The starting design is a nanobody (VHH) set against an HPF/RaiA family ribosome-associated protein from Rhodocyclaceae. Nothing here is measured: all structures and outcomes are computed predictions.

Target sequence: MKVEVQAKGLSAATFFRQHARKRMNVALGRFRDSVQTITVHLSDINGPRGGADKLCRIVVRLKNSSLVVIEELGDDIFKVIDKVADRVHQSVSRQVGRVNRAARGQHRTITQLQLLPEAV

Starting nanobody: QVQLVESGGGLVQPGGSLRLSCVASGFTLGFLIMNWFRQAPGKEREFVAGVRGYDGRTYYADSVKGRFTVSRDDAKNTVYLQMNSLKPEDTGVYYCKRFDVETLEDLWGQGTQVTVSS

Modelled complex:
């Protein structure tokens, strides 16, 4: 499953990209048939000024044109990636379940872009 | 059309307070993180504070913790930054920012000037 990872302002980005790809494959692998694209954005929003805040944003485009967007900030980029991966798994699982129930129950002619609540 | 508009900046003495507002138009605040950044003359833009929409979690740069409070009012489609115990180092242009899911780019406001001097 192809995962596109973009990193900005992070030194040693190779390790963070690899971790992000691994976590996304684990989190979303069972939804492969429903997922069109996965984009992970990693950045240090305070940059070299010694800020503690690392951003991870995941954008998942489903084949039905729905988007799932999850963001997290934290001081440890690996932990931030792990948190977002867990949340994106739960959010995609719920969105796929909603679509499958709608398709099974009746004809749908409307595709909607949704701002999805995160898991929980 | 979508935009973010900051207001509430001004000139204040050290130890004073200001409250900044960021009004969103053309979209609702939603579930993503609404951020405040600032840029001092001759420096790069830096993160100040953020509030996540789906659970209200707040984030602060170490330099402002305990002095600044970020909040949001969904009914007014507005994010606030309450700045207390202001220091000359807080001087700069303050911007709000949000990820735009339609363009997949960051959306920035025009900024509001905050000057802290005696």
């Amino acid at each position: 499953m192809k995962v596109e990872v973009q990193a900005k302002g992070l030194s040693a980005a190779t390790f963070f990209r690899q971790h992000a790809r691994k976590r996304m494959n684990v989190a979303l692998g069972r939804f492969r048939d429903s997922v069109q694209t996965i984009t992970v954005h990693l950045s240090d929003i305070n940059g070299p000024r010694g800020g503690a805040d690392k951003l991870c944003r995941i954008v998942v485009r489903l084949k039905n044109s729905s988007l799932v967007v999850i963001e997290e900030l934290g001081d440890d980029i690996f932990k931030v990636i792990d948190k977002v991966a867990d949340r994106v798994h739960q959010s995609v699982s719920r969105q796929v379940g909603r679509v499958n129930r709608a398709a099974r129950g009746q004809h749908r002619t409307i595709t909607q872009l949704q701002l999805l609540p995160e898991a929980v | 059309q979508v935009q973010l508009v900051e207001s509430g900046g001004g000139l204040v003495q050290p130890g004073g307070s200001l409250r900044l507002s960021c009004v969103a138009s053309g979209f609702t605040l939603g579930f993503l993180i609404m951020n405040w950044f600032r840029q001092a003359p001759g420096k790069e833009r830096e993160f100040v504070a953020g509030v996540r929409g789906y659970d209200g979690r707040t984030y602060y740069a170490d330099s402002v913790k305990g002095r600044f409070t970020v909040s949001r009012d969904d009914a007014k489609n507005t994010v606030y930054l309450q700045m207390n115990s202001l220091k000359p180092e807080d001087t700069g242009v303050y911007y709000c920012k949000r990820f735009d899911v339609e363009t997949l780019e960051d959306l920035w406001g025009q900024g509001t000037q905050v000057t802290v001097s005696s």

Numbering is sequential along each chain, with no antibody scheme applied. The nanobody sits along the target strand running from Val69 to Leu73, which binder Leu32 and Ile33 of CDR1 cover. In CDR2, Arg52, Arg57 and Tyr59 converge on target Glu72. In CDR3, Phe99 lies over target Arg57, Val59 and Val69, while framework residues Glu46 and Phe47 meet the target loop around Ile45 and Arg49.

Each candidate is compared with the baseline, the best design so far. Replacements are always in the binder.

## Candidate 1: E102V

Glu102, in CDR3, has no consistent contact with the target. Predicted binding after E102V is on par with the baseline, which stays as it is.

Valine finds no lasting partner either, which probably explains the indifference. Elsewhere, binder Tyr60 gains a backbone hydrogen bond with target Ala52, and binder Arg52 loses its bond to the target Glu71 backbone.

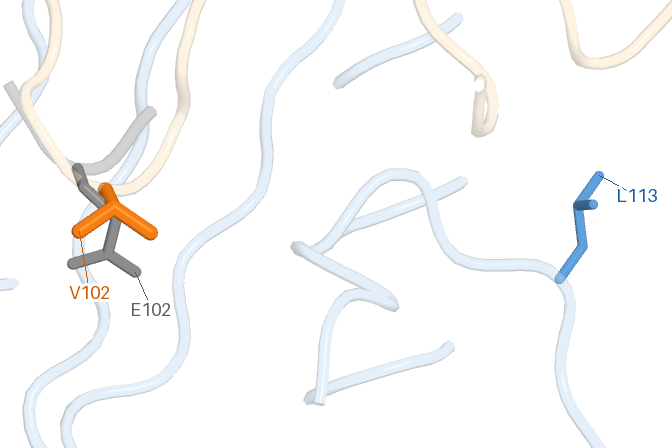
E102V near target Leu113, with the old side chain in gray, the new one in orange and target residues in blue. Each close-up shows one of several predicted models, with close polar atoms joined by dashes; some don't hold up in repeat predictions, and the text doesn't count them.

## Candidate 2: L32F

Binder Leu32 rests against target Val69 and Glu71. In terms of predicted binding, L32F is a large step backward.

The model cannot place this variant reliably, so there are no new contacts to read. A rigid aromatic ring may not fit where leucine does.

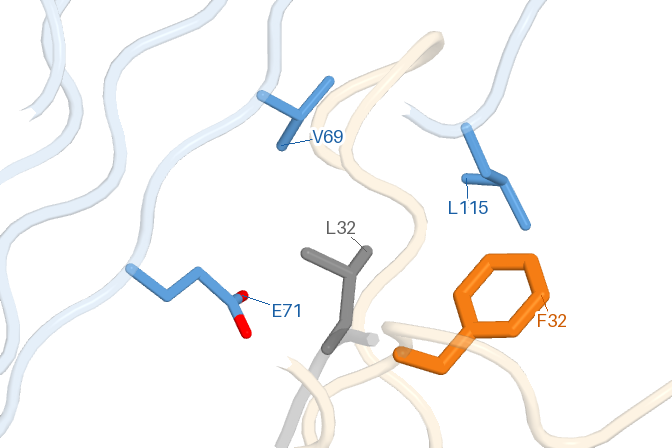
L32F overlaid on the baseline pose, with target Val69, Glu71 and Leu115.

## Candidate 3: F31M/Y54K

Binder Phe31 touches Leu115 and Leu116 in the target's tail. Binder Tyr54 hydrogen-bonds to target Arg87 and leans on it and on Glu118. When F31M/Y54K is introduced, the complex is predicted to be tighter, and it becomes the baseline.

Neither new residue holds a stable contact. Binder Arg52 also loses its bond to the target Glu71 backbone, and binder Arg57 its salt bridge with Glu72. These losses do not explain a gain, and neither replacement can be credited alone.

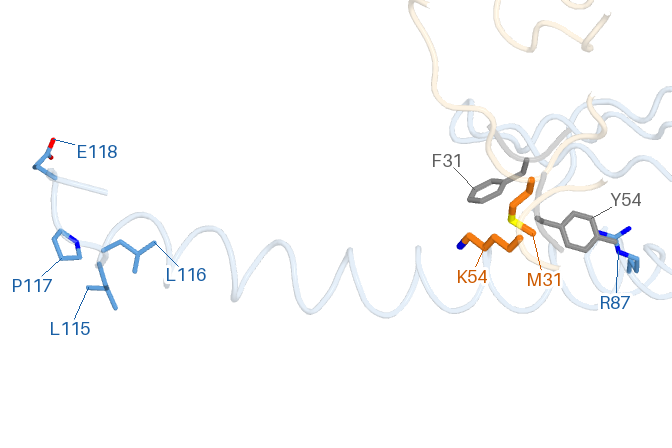
F31M/Y54K, with target Arg87 and Leu115 through Glu118.

## Candidate 4: Y59V/V101I

Binder Tyr59 hydrogen-bonds to target Glu72 and lies against Ala52 and Leu73; binder Val101 touches target Val69. With Y59V/V101I, modelled binding drops sharply.

The new Val59 keeps only target Ala52, and Ile101 meets target Leu115 instead of Val69. Valine lacks tyrosine's reach and hydroxyl group, a plausible cost, but either replacement could be responsible.

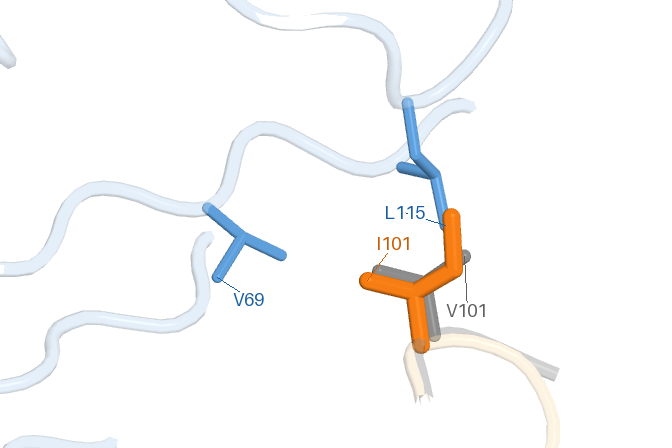
The V101I replacement, with target Val69 and Leu115.

## Candidate 5: M31D/R52N

Binder Met31 has no regular partner. Binder Arg52 forms a salt bridge with target Glu72 but also presses against Arg87, another positive charge. M31D/R52N leaves predicted affinity about the same and is not kept.

Asp31 only grazes target Arg87, and Asn52 only grazes Glu71, Glu72 and Arg87. Binder Arg57 regains its bridge to Glu72, while Lys54 settles against target Arg87 and near Arg94. Losing an attraction and a repulsion together may roughly balance out.

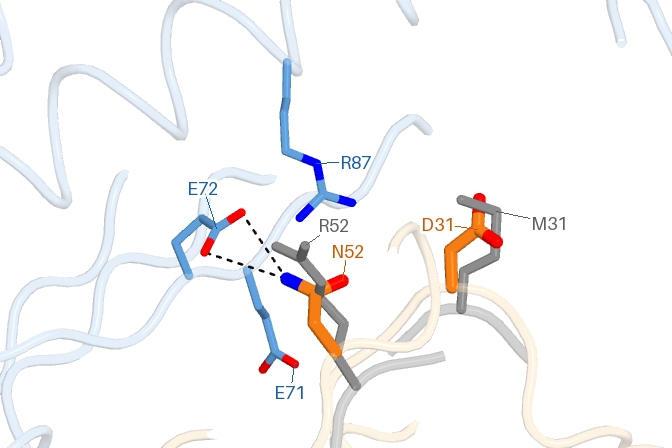
M31D/R52N, with target Glu71, Glu72 and Arg87.

## Candidate 6: F99V

Binder Phe99 spans target Arg57, Val59 and Val69. Predicted binding after F99V is far worse than that of the baseline.

No dependable pose emerges. Valine is hydrophobic too, but probably too small to cover two valines and an arginine side chain at once.

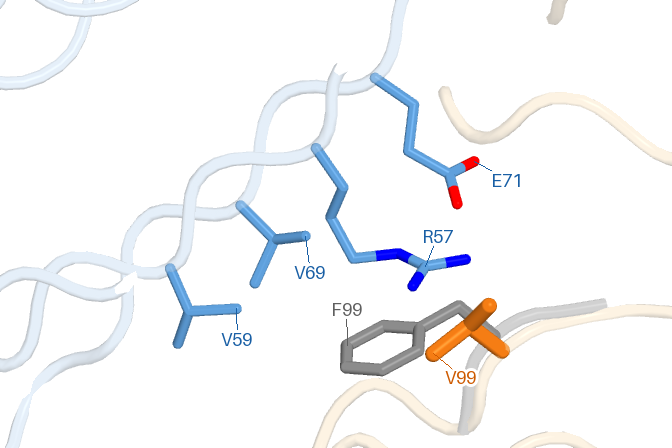
F99V overlaid on the baseline pose, with target Arg57, Val59, Val69 and Glu71.

## Candidate 7: R52W

Binder Arg52 lies between the opposite charges of target Glu72 and Arg87. For predicted binding, R52W is a step backward.

Trp52 hydrogen-bonds to the target Glu71 backbone and rests on Glu72, but the nanobody shifts. Binder Tyr59 loses its bond to Glu72, while binder Arg57 bridges to Glu72 and approaches target Arg87. The bulky indole may be forcing its neighbors to rearrange.

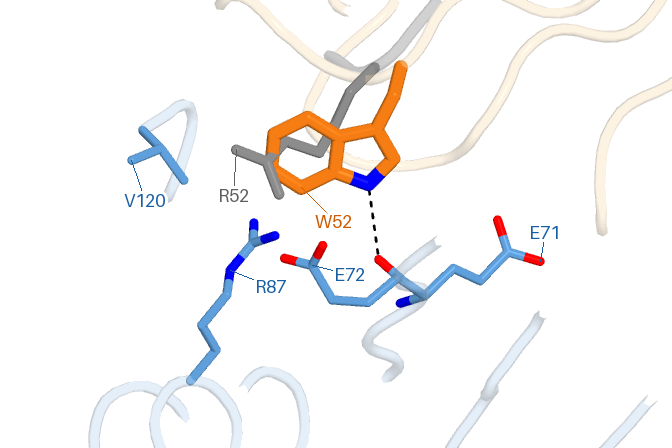
R52W, with target Glu71, Glu72, Arg87 and Val120.

## Candidate 8: I33T

Binder Ile33 makes a backbone hydrogen bond to target Glu71 and fits against Glu71, Glu72 and Leu73. When I33T is introduced, the modelled complex is much weaker.

The variant's placement is too uncertain to interpret. Threonine keeps the branched shape but is smaller and polar, so the loss of nonpolar surface is a likely cause.

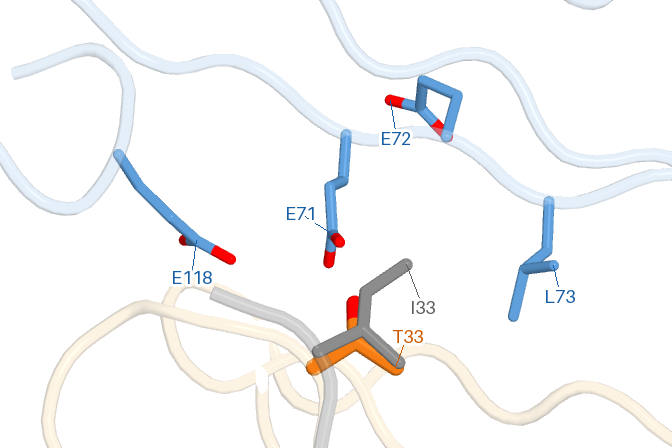
I33T, with target Glu71, Glu72, Leu73 and Glu118.

## Candidate 9: I33F

I33F puts a ring where binder Ile33 meets target Glu71 through Leu73. Binding falls steeply, according to the model.

Phe33 keeps the same partners and the backbone bond, yet the pose moves, and binder Arg57 leaves the vicinity of target Lys83. The ring may be accommodated only by displacing the nanobody.

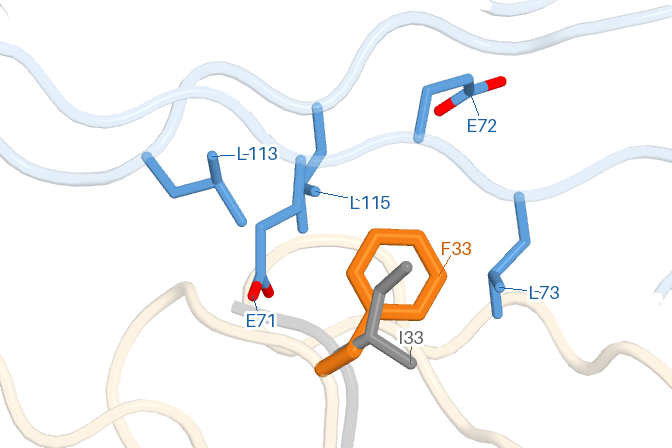
I33F, with target Glu71, Glu72, Leu73, Leu113 and Leu115.

## Candidate 10: L32Y/R57I

Binder Leu32 contacts target Val69 and Glu71, and binder Arg57 sits near the like charge of target Lys83. L32Y/R57I greatly decreases predicted affinity.

The model settles on no trustworthy arrangement. The result with L32F makes the ring at position 32 a suspect, although R57I is never tested separately.

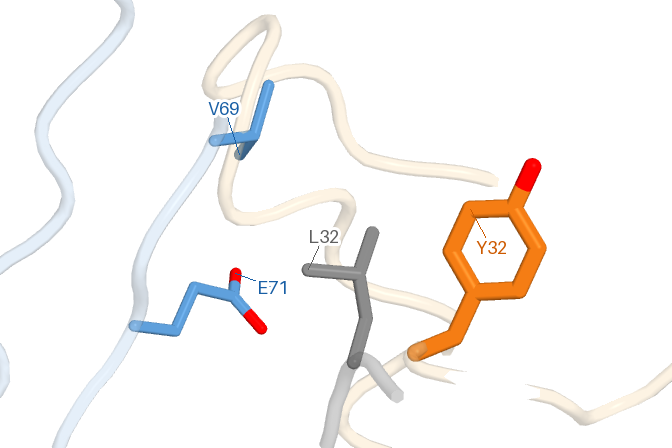
The L32Y replacement overlaid on the baseline pose, with target Val69 and Glu71.

## Candidate 11: R52H

Binder Arg52 still pairs with target Glu72 while crowding Arg87. Predicted binding after R52H is better, and this candidate becomes the baseline.

His52 gives up the salt bridge and hydrogen-bonds to the target Glu71 backbone. Binder Met31 now engages target Ile70 and Arg87 and forms its own backbone bond with Glu71. Histidine is mostly uncharged and smaller than tryptophan, so it may relieve the repulsion without crowding, while reaching a backbone that asparagine did not bond to.

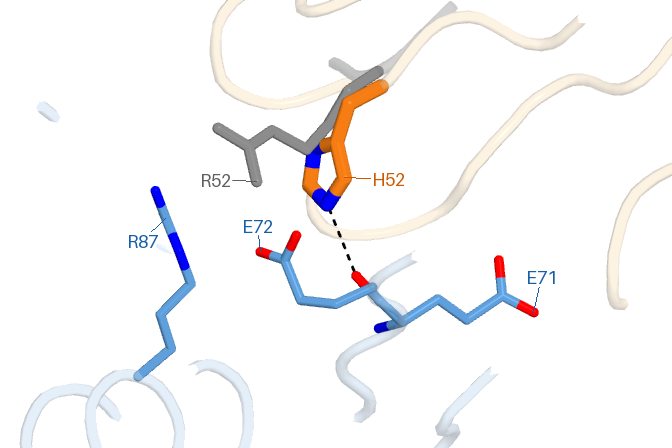
R52H, with target Glu71, Glu72 and Arg87.

## Candidate 12: R57K

In this baseline, binder Arg57 bridges to target Glu72 but lies near both Lys83 and Arg87. In terms of predicted binding, R57K is an improvement, and it is carried forward.

Lys57 remains near target Lys83, with neither the bridge nor the close approach to Arg87. Easing that repulsion may be worth more than the salt bridge.

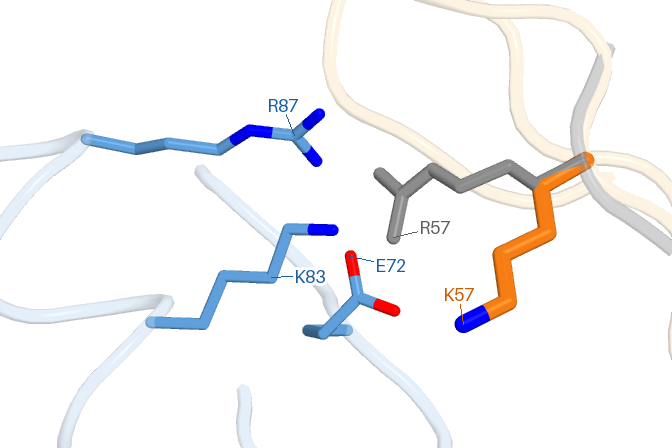
R57K, with target Glu72, Lys83 and Arg87.

## Candidate 13: M31F

Binder Met31 touches target Ile70 and Arg87, and its backbone bonds to Glu71. When M31F restores the original residue, the predicted complex is about as tight, so methionine stays.

Phe31 keeps all these contacts, though binder Phe47 slips off target Asn46. The tie suggests that Y54K drove the gain in candidate 3, but the surroundings have changed since then, so this is uncertain.

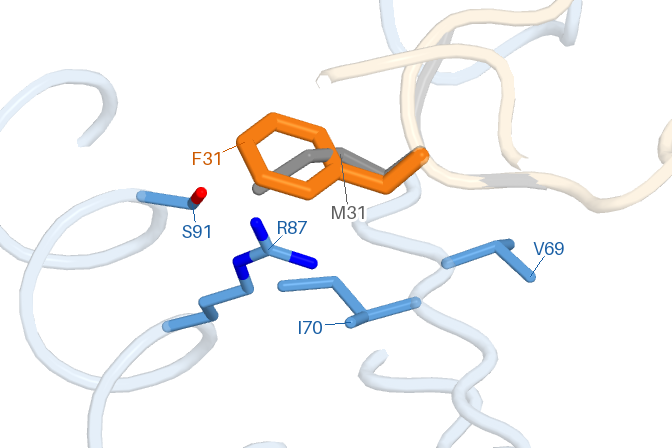
M31F, with target Val69, Ile70, Arg87 and Ser91.

## Candidate 14: H52R

Binder His52 now hydrogen-bonds to both the target Glu71 backbone and Arg87. With H52R, modelled binding drops.

Arginine restores the bridge to Glu72 and the repulsion with Arg87, and binder Met31 loses its hold on the target. New contacts from binder Phe37, Tyr59 and Tyr60 apparently do not compensate. The reversal supports the idea that position 52 helps CDR1 seat itself.

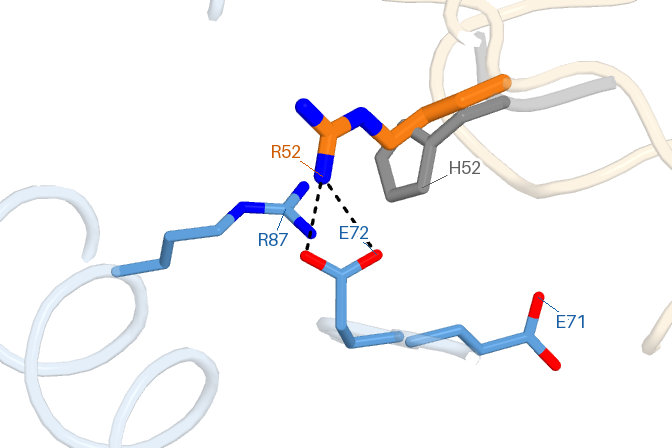
H52R, with target Glu71, Glu72 and Arg87.

## Candidate 15: M31L

Binder Met31 reaches both target Ile70 and Arg87. M31L strongly decreases predicted affinity.

Leu31 keeps Ile70 and the backbone bond to Glu71 but misses Arg87. Methionine and phenylalanine both extend farther, so reach may matter, though one lost contact hardly explains so large an effect.

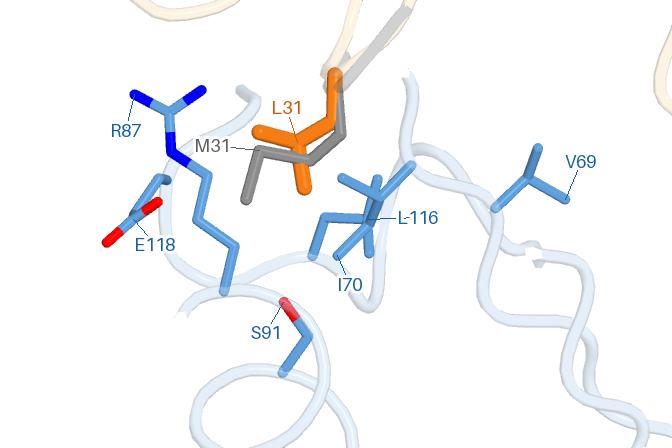
M31L, with target Val69, Ile70, Arg87, Ser91, Leu116 and Glu118.

## Candidate 16: I33Y

Binder Ile33 continues to cover target Glu71 through Leu73. Predicted binding after I33Y is far worse than that of the baseline.

Tyr33 retains those contacts and the backbone bond, while binder Phe37 gains target Ile45 and binder Tyr59 gains Gly74. The contacts do not account for the decline; as with phenylalanine, the ring may be too bulky.

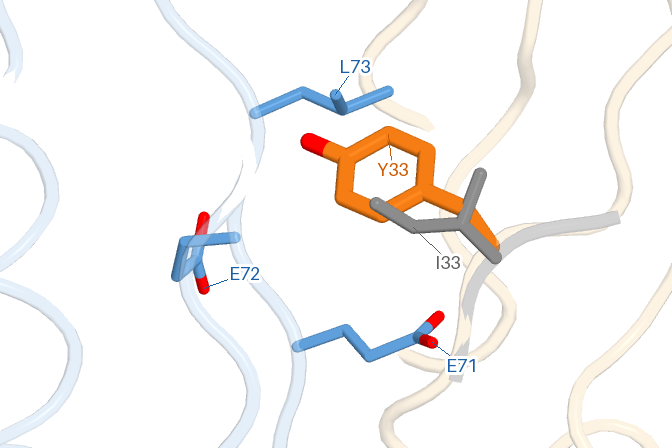
I33Y, with target Glu71, Glu72 and Leu73.

## Candidate 17: I33V

I33V trims one carbon from binder Ile33, where it meets target Glu71, Glu72 and Leu73. For predicted binding this is a step backward, though a smaller one than the other replacements here.

Val33 keeps the backbone bond and touches Glu71 and Leu73, but no longer Glu72. Binder Phe37 gains target Ile45, and Phe47 loses Asn46. Valine seems to have suitable chemistry but too little volume.

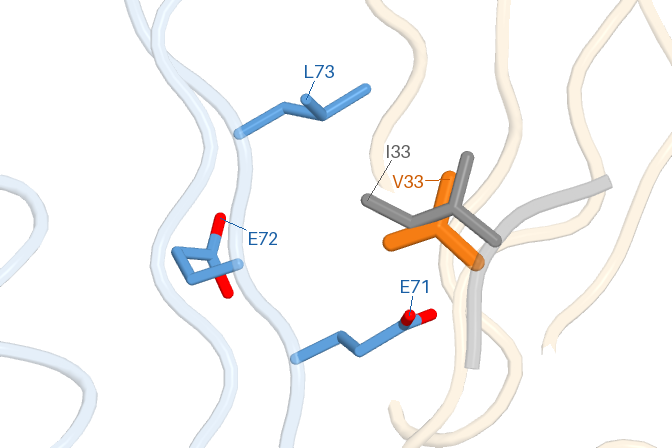
I33V, with target Glu71, Glu72 and Leu73.

## The resulting design

The best design is candidate 12, carrying F31M/R52H/Y54K/R57K. It is predicted to bind far better than the start, with a confidently modelled interface.

Final nanobody: QVQLVESGGGLVQPGGSLRLSCVASGFTLGMLIMNWFRQAPGKEREFVAGVHGKDGKTYYADSVKGRFTVSRDDAKNTVYLQMNSLKPEDTGVYYCKRFDVETLEDLWGQGTQVTVSS

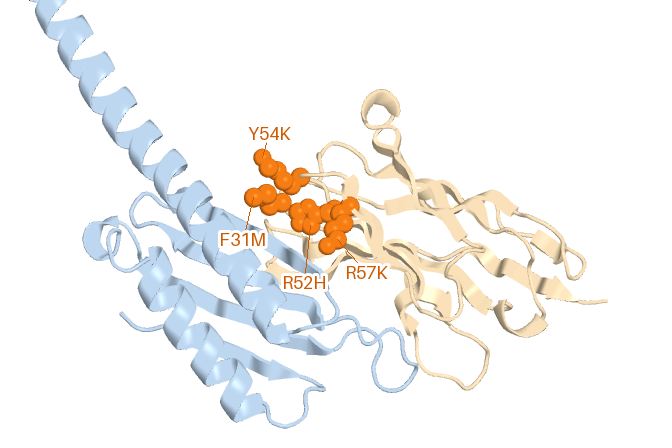
The whole final complex, with the target in pale blue, the binder in pale orange and side chains that differ from the start as orange spheres.

## What this target asks of a binder

The predictions favor a close nonpolar fit along target Val69 to Leu73, anchored by backbone hydrogen bonds from binder positions 31 and 33 to Glu71. They favor leucine at 32, isoleucine at 33, methionine or phenylalanine at 31, and the broad ring of Phe99 over target Arg57, Val59 and Val69. Binder Tyr59 and Val101 are worth keeping, although they were only replaced together.

Near target Glu72, Lys83 and Arg87, the predictions favor histidine at binder position 52 and lysine over arginine at 57, even at the cost of salt bridges. Lys54 is carried along without a separate test. The final model also has salt bridges from binder Glu46, Asp55 and Asp106 to target Arg49, Arg87 and Arg57, respectively, none of them probed by replacement.

The replacements to avoid, on these predictions, are rings at binder positions 32 and 33, smaller or polar residues at 33, leucine at 31, valine at 99, and arginine or tryptophan at 52.